The binder covered one side of its target, an HMA domain-containing protein from Bacteroidota: a helix, the strand beside it and the adjoining loops. This surface offered small side chains, exposed backbone and a few hydrophobic groups. All structures and binding changes described here were computational predictions, not observations.

Target: MKILKFKTNIMCGSCVANVTPILNQMDVIESWTVDTLSPSKTLIVKAYDSIYSDDLITALKSVGYAADPIG

Starting binder, an 87-residue minibinder: NSSGEALAELREQRRLLMELIPQLRGDIMILYAYRFMAKPRRGYAKYLRNNFPIYESYIRRARRAGVSPRLVREAKRLLRQLKRMAA

Modelled complex:
Amino acid sequence: MKILKFKTNIMCGSCVANVTPILNQMDVIESWTVDTLSPSKTLIVKAYDSIYSDDLITALKSVGYAADPIG
Amino acid sequence: NSSGEALAELREQRRLLMELIPQLRGDIMILYAYRFMAKPRRGYAKYLRNNFPIYESYIRRARRAGVSPRLVREAKRLLRQLKRMAA
Repeated sequence: MKILKFKTNIMCGSCVANVTPILNQMDVIESWTVDTLSPSKTLIVKAYDSIYSDDLITALKSVGYAADPIG
Repeated sequence: NSSGEALAELREQRRLLMELIPQLRGDIMILYAYRFMAKPRRGYAKYLRNNFPIYESYIRRARRAGVSPRLVREAKRLLRQLKRMAA
């Protein structure tokens, strides 16, 4: 398992509701959280080691959201 | 000085708590809007259960910083309601 962190533009509950089915469909993701109150709107993803940051970026872009890897 | 730092911290934590409260109300409304749509409701509830520690941390920091007990109690009330709905 590894932890991926992203700065996003996921700003509110409605935004999170839109991304929820996309992220929940990715079997390689164990869990994820979004801190919409932080300046970076930080998405933290716990997933199997086979995942790449680009997988998350592509998935979120498909529903209209941007994600940039942190660290 | 530490008095200036404490006041700045209080102001920042009050601001964050005042942003958290409408977020909690919004989450409650989303679950209610999904009340007849089981799959979206389950998915959003799962997200919330994973996110609750983040919400708890904001409330805890606000309380420690001395933010109004009335605002802290309201955030706690909303979080309890949300936890019941997301169970």

The target's helix included G13, V16 and A17, its strand ran from E30 to D35, and the following loop carried T36 and L37. The binder met them with its first and second helices. Each variant was made from, and compared with, the best design so far, called the incumbent. Replacements always refer to the binder.

## Variant 1: positions 20 and 44

L20Q with Y44A was strongly disfavored by the calculation. L20, in the first helix, had rested against the target's L37. Y44, in the second, had covered the target's V16 and A17 and hydrogen-bonded to the G13 backbone. No reliable pose emerged, plausibly because a polar glutamine and a tiny alanine withdrew hydrophobic cover from both ends of the site.

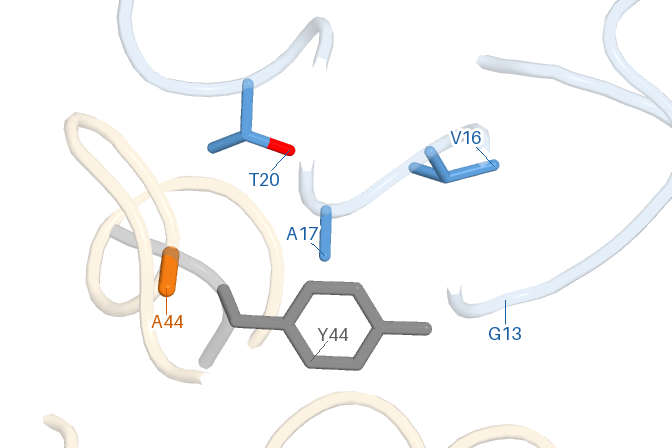
Y44A, overlaid on the earlier pose near target G13, V16, A17 and T20, with the old side chain gray, the new one orange and target residues blue. The close-ups each come from a single predicted structure, whose polar contacts are dashed; the description keeps to bonds found in a majority of the models.

## Variant 2: positions 19, 43, 47 and 50

E19L, G43V, Y47L and N50Q together ranked far lower. Binder residues E19, G43 and N50 had only grazed the target, whereas Y47 had lain against its V16 and W32. Leucine may have filled that space less well than a ring, or valine may have been crowded where glycine fitted. The model could not place this variant with confidence.

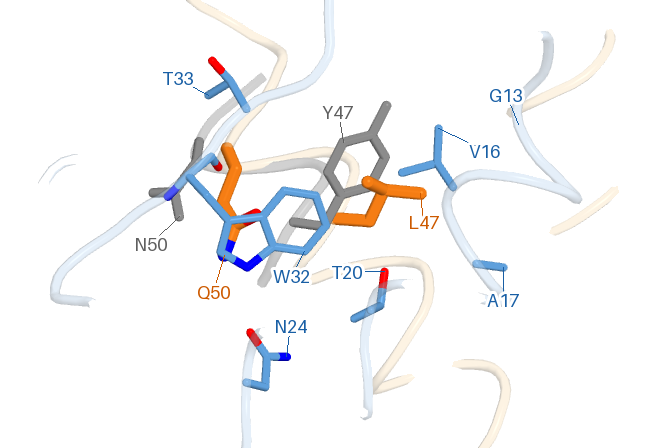
Y47L and N50Q near target G13, V16, A17, T20, N24, W32 and T33.

## Variant 3: positions 20, 27, 51 and 54

Combining L20V, D27Y, N51F and I54R was predicted to impair binding severely. The binder's N51 had hydrogen-bonded to the backbone of target V34, and its I54 had sat against target T33 and D35. Phenylalanine cannot make that bond, and arginine exchanges a compact hydrophobic group for a long, charged one. With the pose uncertain, blame could not be assigned.

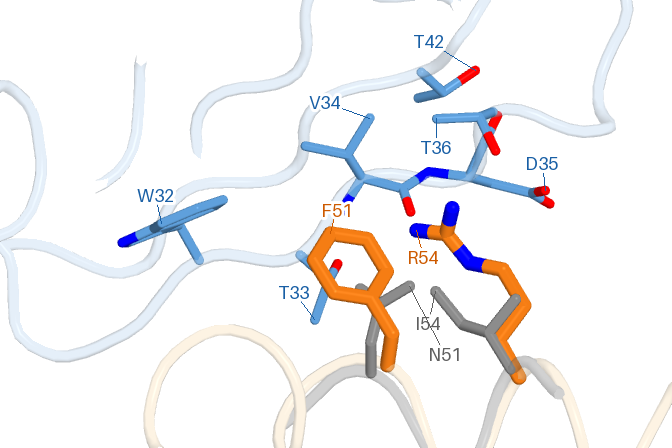
I54R and N51F, overlaid on the earlier pose, near target W32 through T36 and T42.

## Variant 4: positions 30, 43, 51 and 54

The variant carrying I30F, G43Q, N51Y and I54Y was expected to be a much weaker binder. Every replacement added bulk where the binder already approached the target, including at I30, which had lain on the target's G13. Crowding was a reasonable inference, though no dependable structure supported it.

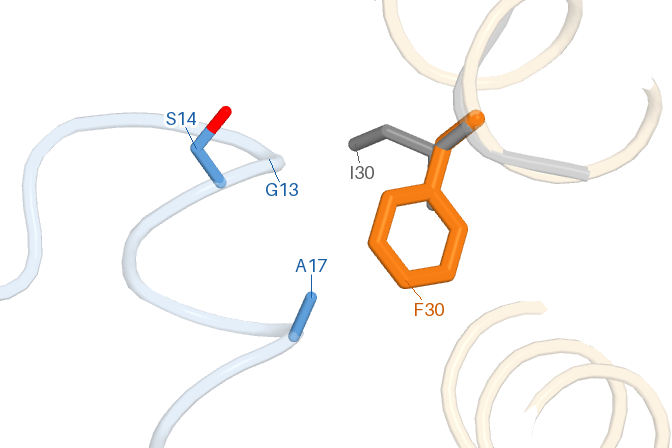
I30F, overlaid on the earlier pose, near target G13, S14 and A17.

## Variant 5: positions 30 and 44

I30L and Y44M were expected to reduce affinity sharply, and the binder's placement became uncertain. Leucine kept the size and hydrophobicity of the residue facing target G13. Methionine was the larger departure, lacking both the hydroxyl and the flat ring that had covered target V16 and A17.

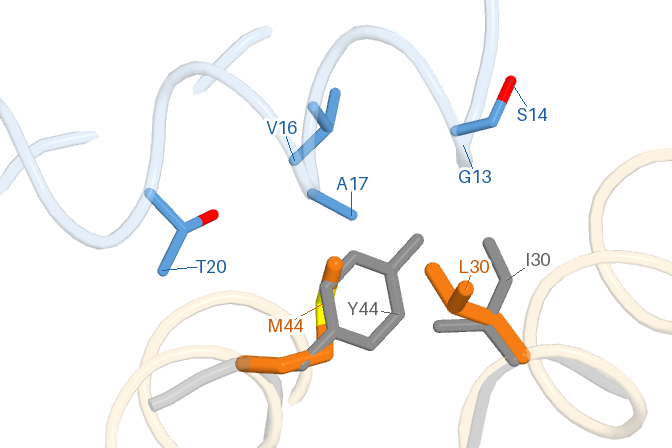
Y44M and I30L near target G13, S14, V16, A17 and T20.

## Variant 6: positions 20 and 47

The calculation heavily disfavored L20F with Y47L. This pair added a ring beside the target's L37 and removed one from its V16 and W32. Both positions stayed hydrophobic, yet no convincing pose resulted, suggesting that shape mattered at one or both.

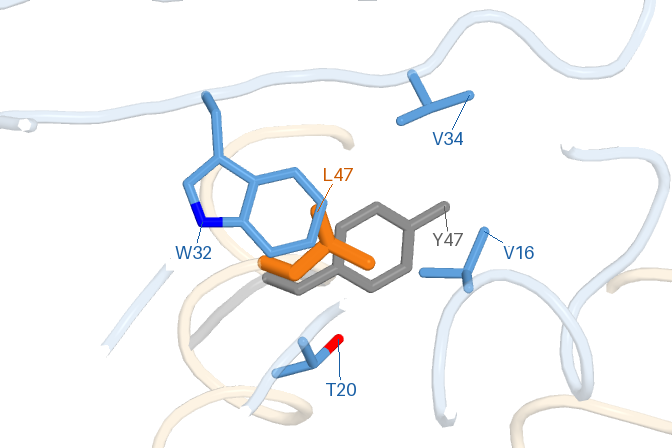
Y47L near target V16, T20, W32 and V34.

## Variant 7: positions 23, 30, 40 and 46

Q23V, I30L, P40R and K46R were together predicted to improve binding, and this variant became the incumbent. In the second helix, R46 hydrogen-bonded to the backbone of target E30 and R40 brushed target A17, where lysine and proline had made no steady contact. In the first, L30 still covered target G13, while V23 gave up glutamine's hydrogen bond to target T36 for a light touch on L37.

Elsewhere, the binder's Y34 settled onto target A17, and its Y44 lost the bond to G13. Arginine's reach may have helped, but no replacement was isolated. The tolerance of I30L here pointed toward Y44M as the likelier problem in variant 5.

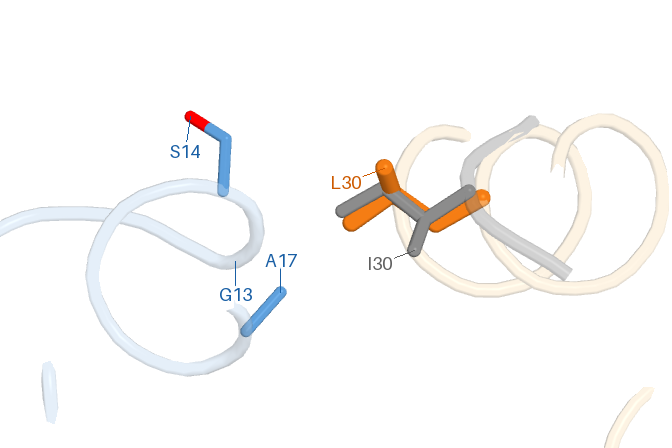
I30L near target G13, S14 and A17.

## Variant 8: positions 20, 27, 51 and 58

With L20I, D27E, N51R and Y58W, the design ranked far below the new incumbent. The binder's Y58 had hydrogen-bonded to target D35 while lying against D35 and L37. Tryptophan lacks that hydroxyl, and arginine was probably too long to reproduce the bond from position 51 to target V34. The pose was too doubtful to check either idea.

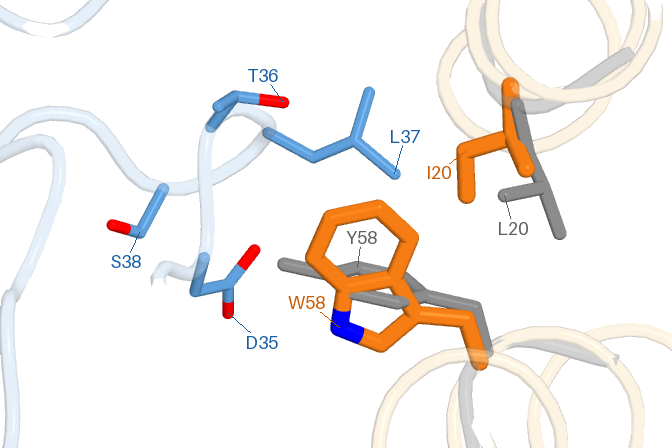
Y58W and L20I, overlaid on the earlier pose, near target D35 through S38.

## Variant 9: positions 16 and 32

L16K plus Y32N was expected to reduce affinity. In the binder's first helix, L16 had just reached the target's L37, and lysine made no steady contact. Position 32 stayed clear of the target before and after. Losing a little hydrophobic cover at the rim may have accounted for the decline.

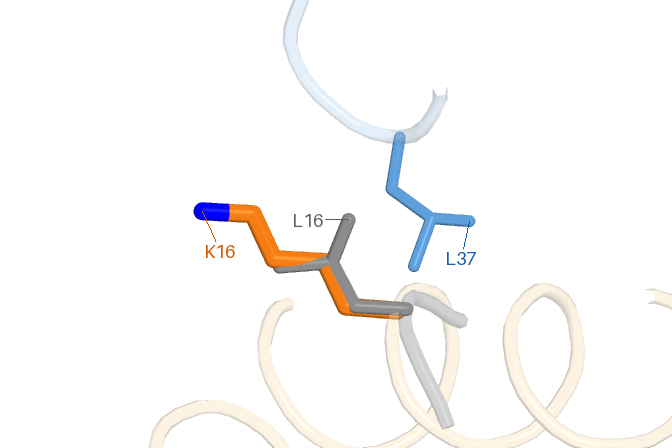
L16K near target L37.

## Variant 10: positions 20 and 51

A much weaker binder was expected from L20F and N51L, with no trustworthy pose. Leucine is close to asparagine in size but cannot hydrogen-bond to the backbone of target V34, so it may have left that polar group without a partner. Phenylalanine beside target L37 was again a suspect too.

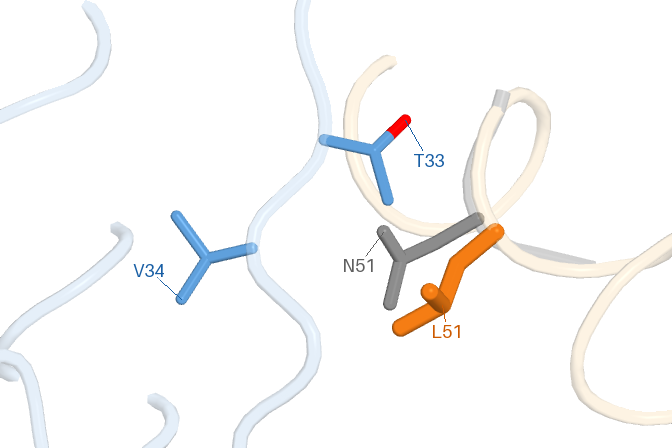
N51L near target T33 and V34.

## Variant 11: positions 34 and 54

Y34I with I54P ranked much lower. The binder's Y34 had covered target A17, and its I54 had met target T33 and D35. Proline interrupts a helix's backbone hydrogen bonding and could have distorted the second helix, while isoleucine may have fallen short of A17. The complex could not be modelled reliably.

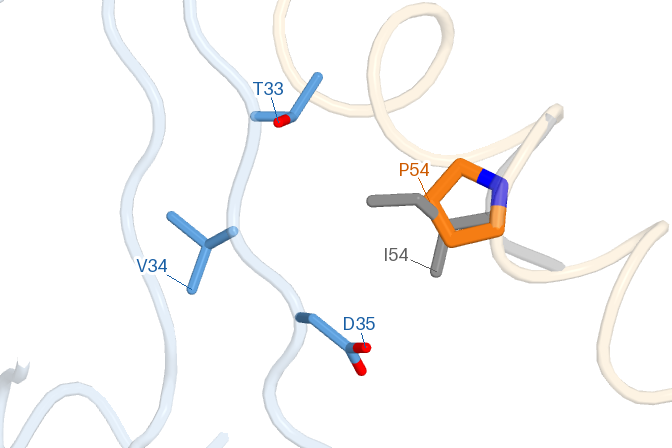
I54P, overlaid on the earlier pose, near target T33, V34 and D35.

## Variant 12: positions 44, 47, 50 and 54

Y44F, Y47F, N50E and I54V were predicted to impair binding greatly, leaving the pose unresolved. Both rings around target V16 remained, minus their hydroxyls, and valine offered less surface to the target's strand. Glutamate also added negative charge near target S31, W32 and T33. Modest changes may have added up, but the earlier contacts did not identify a cause.

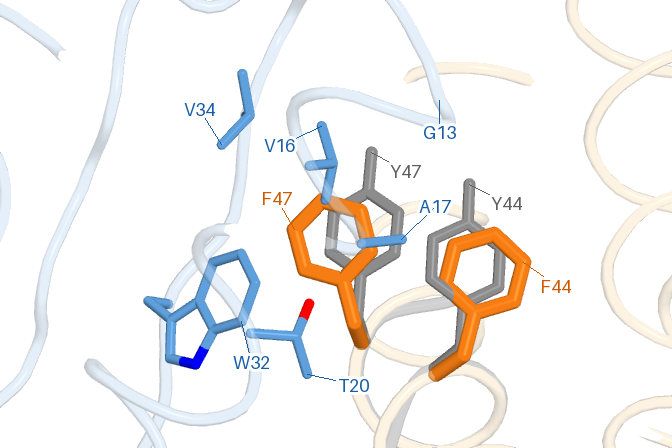
Y47F and Y44F near target G13, V16, A17, T20, W32 and V34.

## Variant 13: positions 16 and 58

L16I and Y58H were strongly disfavored by the calculation. Isoleucine still skimmed target L37. Histidine kept the hydrogen bond to target D35 and the contact with L37, but no longer packed against D35, and the binder's Y34 lost its contact with target A17. The bond alone was apparently insufficient, and tyrosine's larger ring may have mattered.

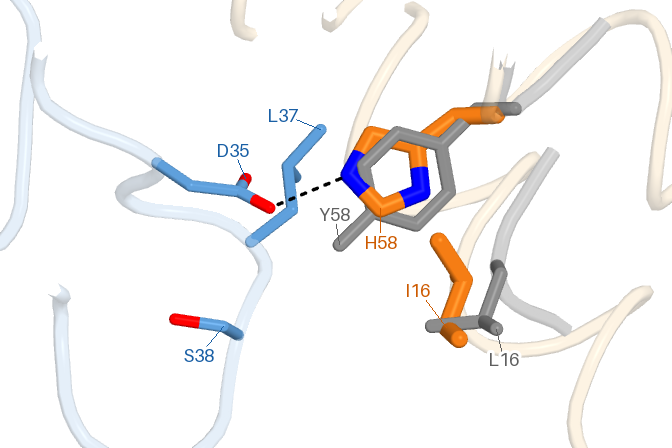
Y58H and L16I near target D35, L37 and S38.

## Variant 14: positions 15, 26, 32 and 87

R15E, G26E, Y32N and A87Q were expected to enhance affinity, and all were carried forward in a new incumbent. Only position 26, in the first helix, gained contacts: glutamate lay against target G13 and hydrogen-bonded to the backbone of G13 and S14. Backbone NH groups at the start of a helix often lack partners and suit a carboxylate well.

G26E was therefore the likeliest contributor, though it was never tested alone. The presence of Y32N here also suggested that L16K had caused the decline in variant 9.

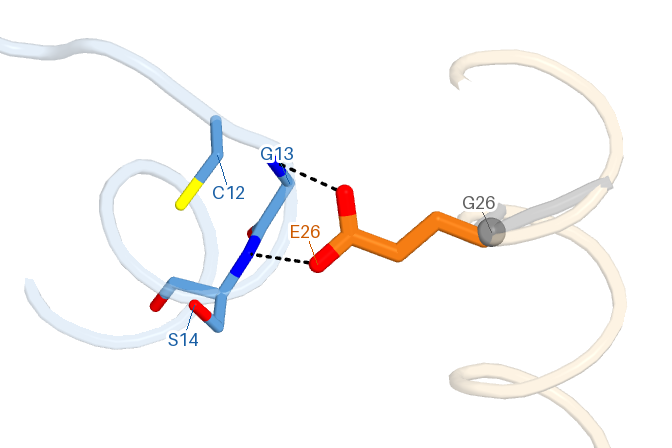
G26E near target C12, G13 and S14.

## Variant 15: positions 30 and 47

Pairing L30Q with Y47W was expected to reduce affinity substantially. Glutamine left the target's G13 for A17, while tryptophan kept the contacts with target V16 and W32. The binder's G43 backbone even gained a hydrogen bond to target N24, and its N51 met target T33. These additions did not compensate, perhaps because G13 lost hydrophobic cover or the larger ring shifted the fit.

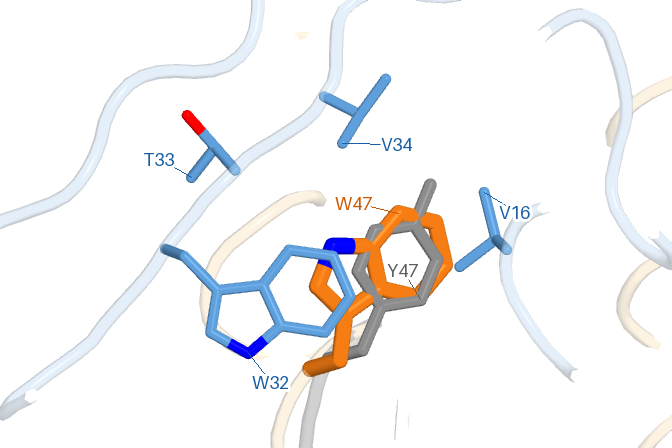
Y47W near target V16, W32, T33 and V34.

## Variant 16: positions 18 and 34

M18R with Y34F ranked higher and took over as incumbent. Binder position 18 had no steady target contact either way, and phenylalanine covered target A17 as tyrosine had. The contacts did not explain the gain. A purely nonpolar ring may have suited alanine better, or arginine may have suited the binder's own surface.

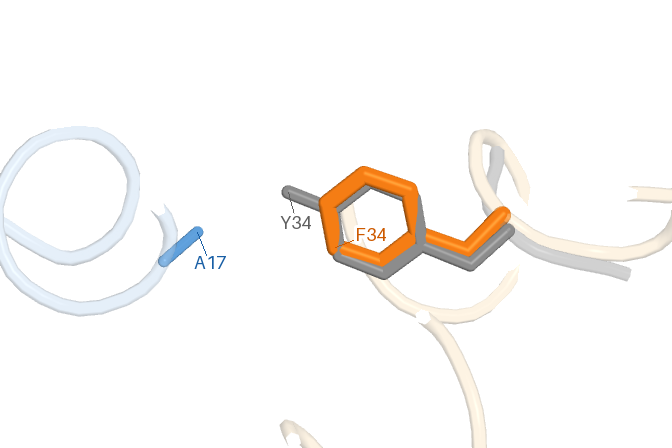
Y34F near target A17.

## Variant 17: positions 20, 23, 44 and 58

L20F, V23M, Y44W and Y58F were predicted to impair binding badly, and no credible pose was found. By then, the binder's L20 and V23 both nestled against target L37, so larger residues risked crowding it. Tryptophan added bulk over target V16 and A17, and phenylalanine at 58 removed the hydroxyl that had bonded to target D35.

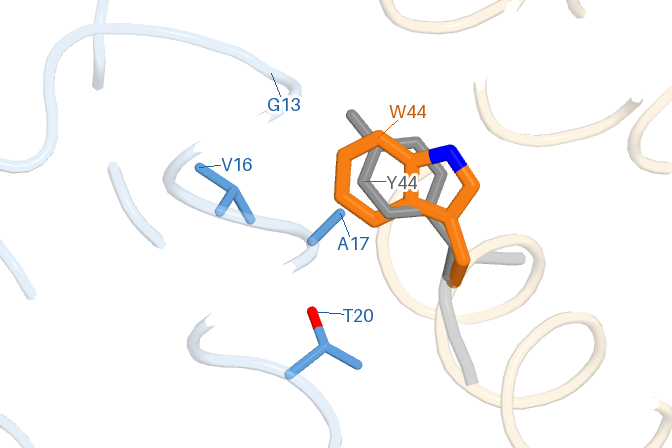
Y44W near target G13, V16, A17 and T20.

## The final design and its interface

Variant 16 was the overall best, combining its replacements with those of variants 7 and 14. It ranked far higher than the start, and its interface was predicted with confidence.

Final binder: NSSGEALAELREQRELLRELIPVLREDIMLLNAFRFMAKRRRGYARYLRNNFPIYESYIRRARRAGVSPRLVREAKRLLRQLKRMAQ

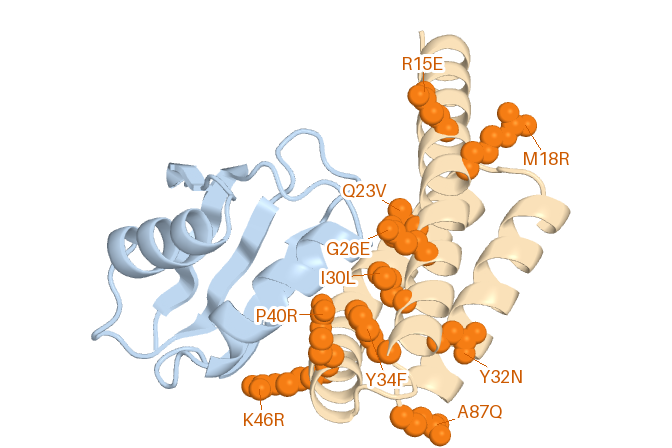
The whole final complex, with the target pale blue, the binder pale orange and side chains that differ from the start as orange spheres.

Over the target's helix, the predictions favored a carboxylate at binder position 26 for the G13 and S14 backbone, an aliphatic residue at 30 over G13, and phenylalanine at 34 over A17. Arginine at 40 hydrogen-bonded to the A17 backbone in the final model. Tyrosines at 44 and 47 covered the target's V16, reaching A17 and W32 respectively.

Along the target's strand, the predictions favored asparagine at 51 for the V34 backbone, isoleucine at 54 against T33 and D35, and tyrosine at 58 for both bonding and packing with D35. Target L37 was best served by modest hydrophobic residues: leucine at 20, valine at 23 and leucine at the rim position 16.

The calculation disfavored variants with polar residues at 16, 20 or 30, extra bulk at 20 or 43, proline in the second helix at 54, or any tested replacement at 44, 47, 51, 54 or 58. Because replacements always came in groups, these preferences remained inferences. Overall, the predictions favored preserving that central set of side chains and adding backbone hydrogen bonds around it.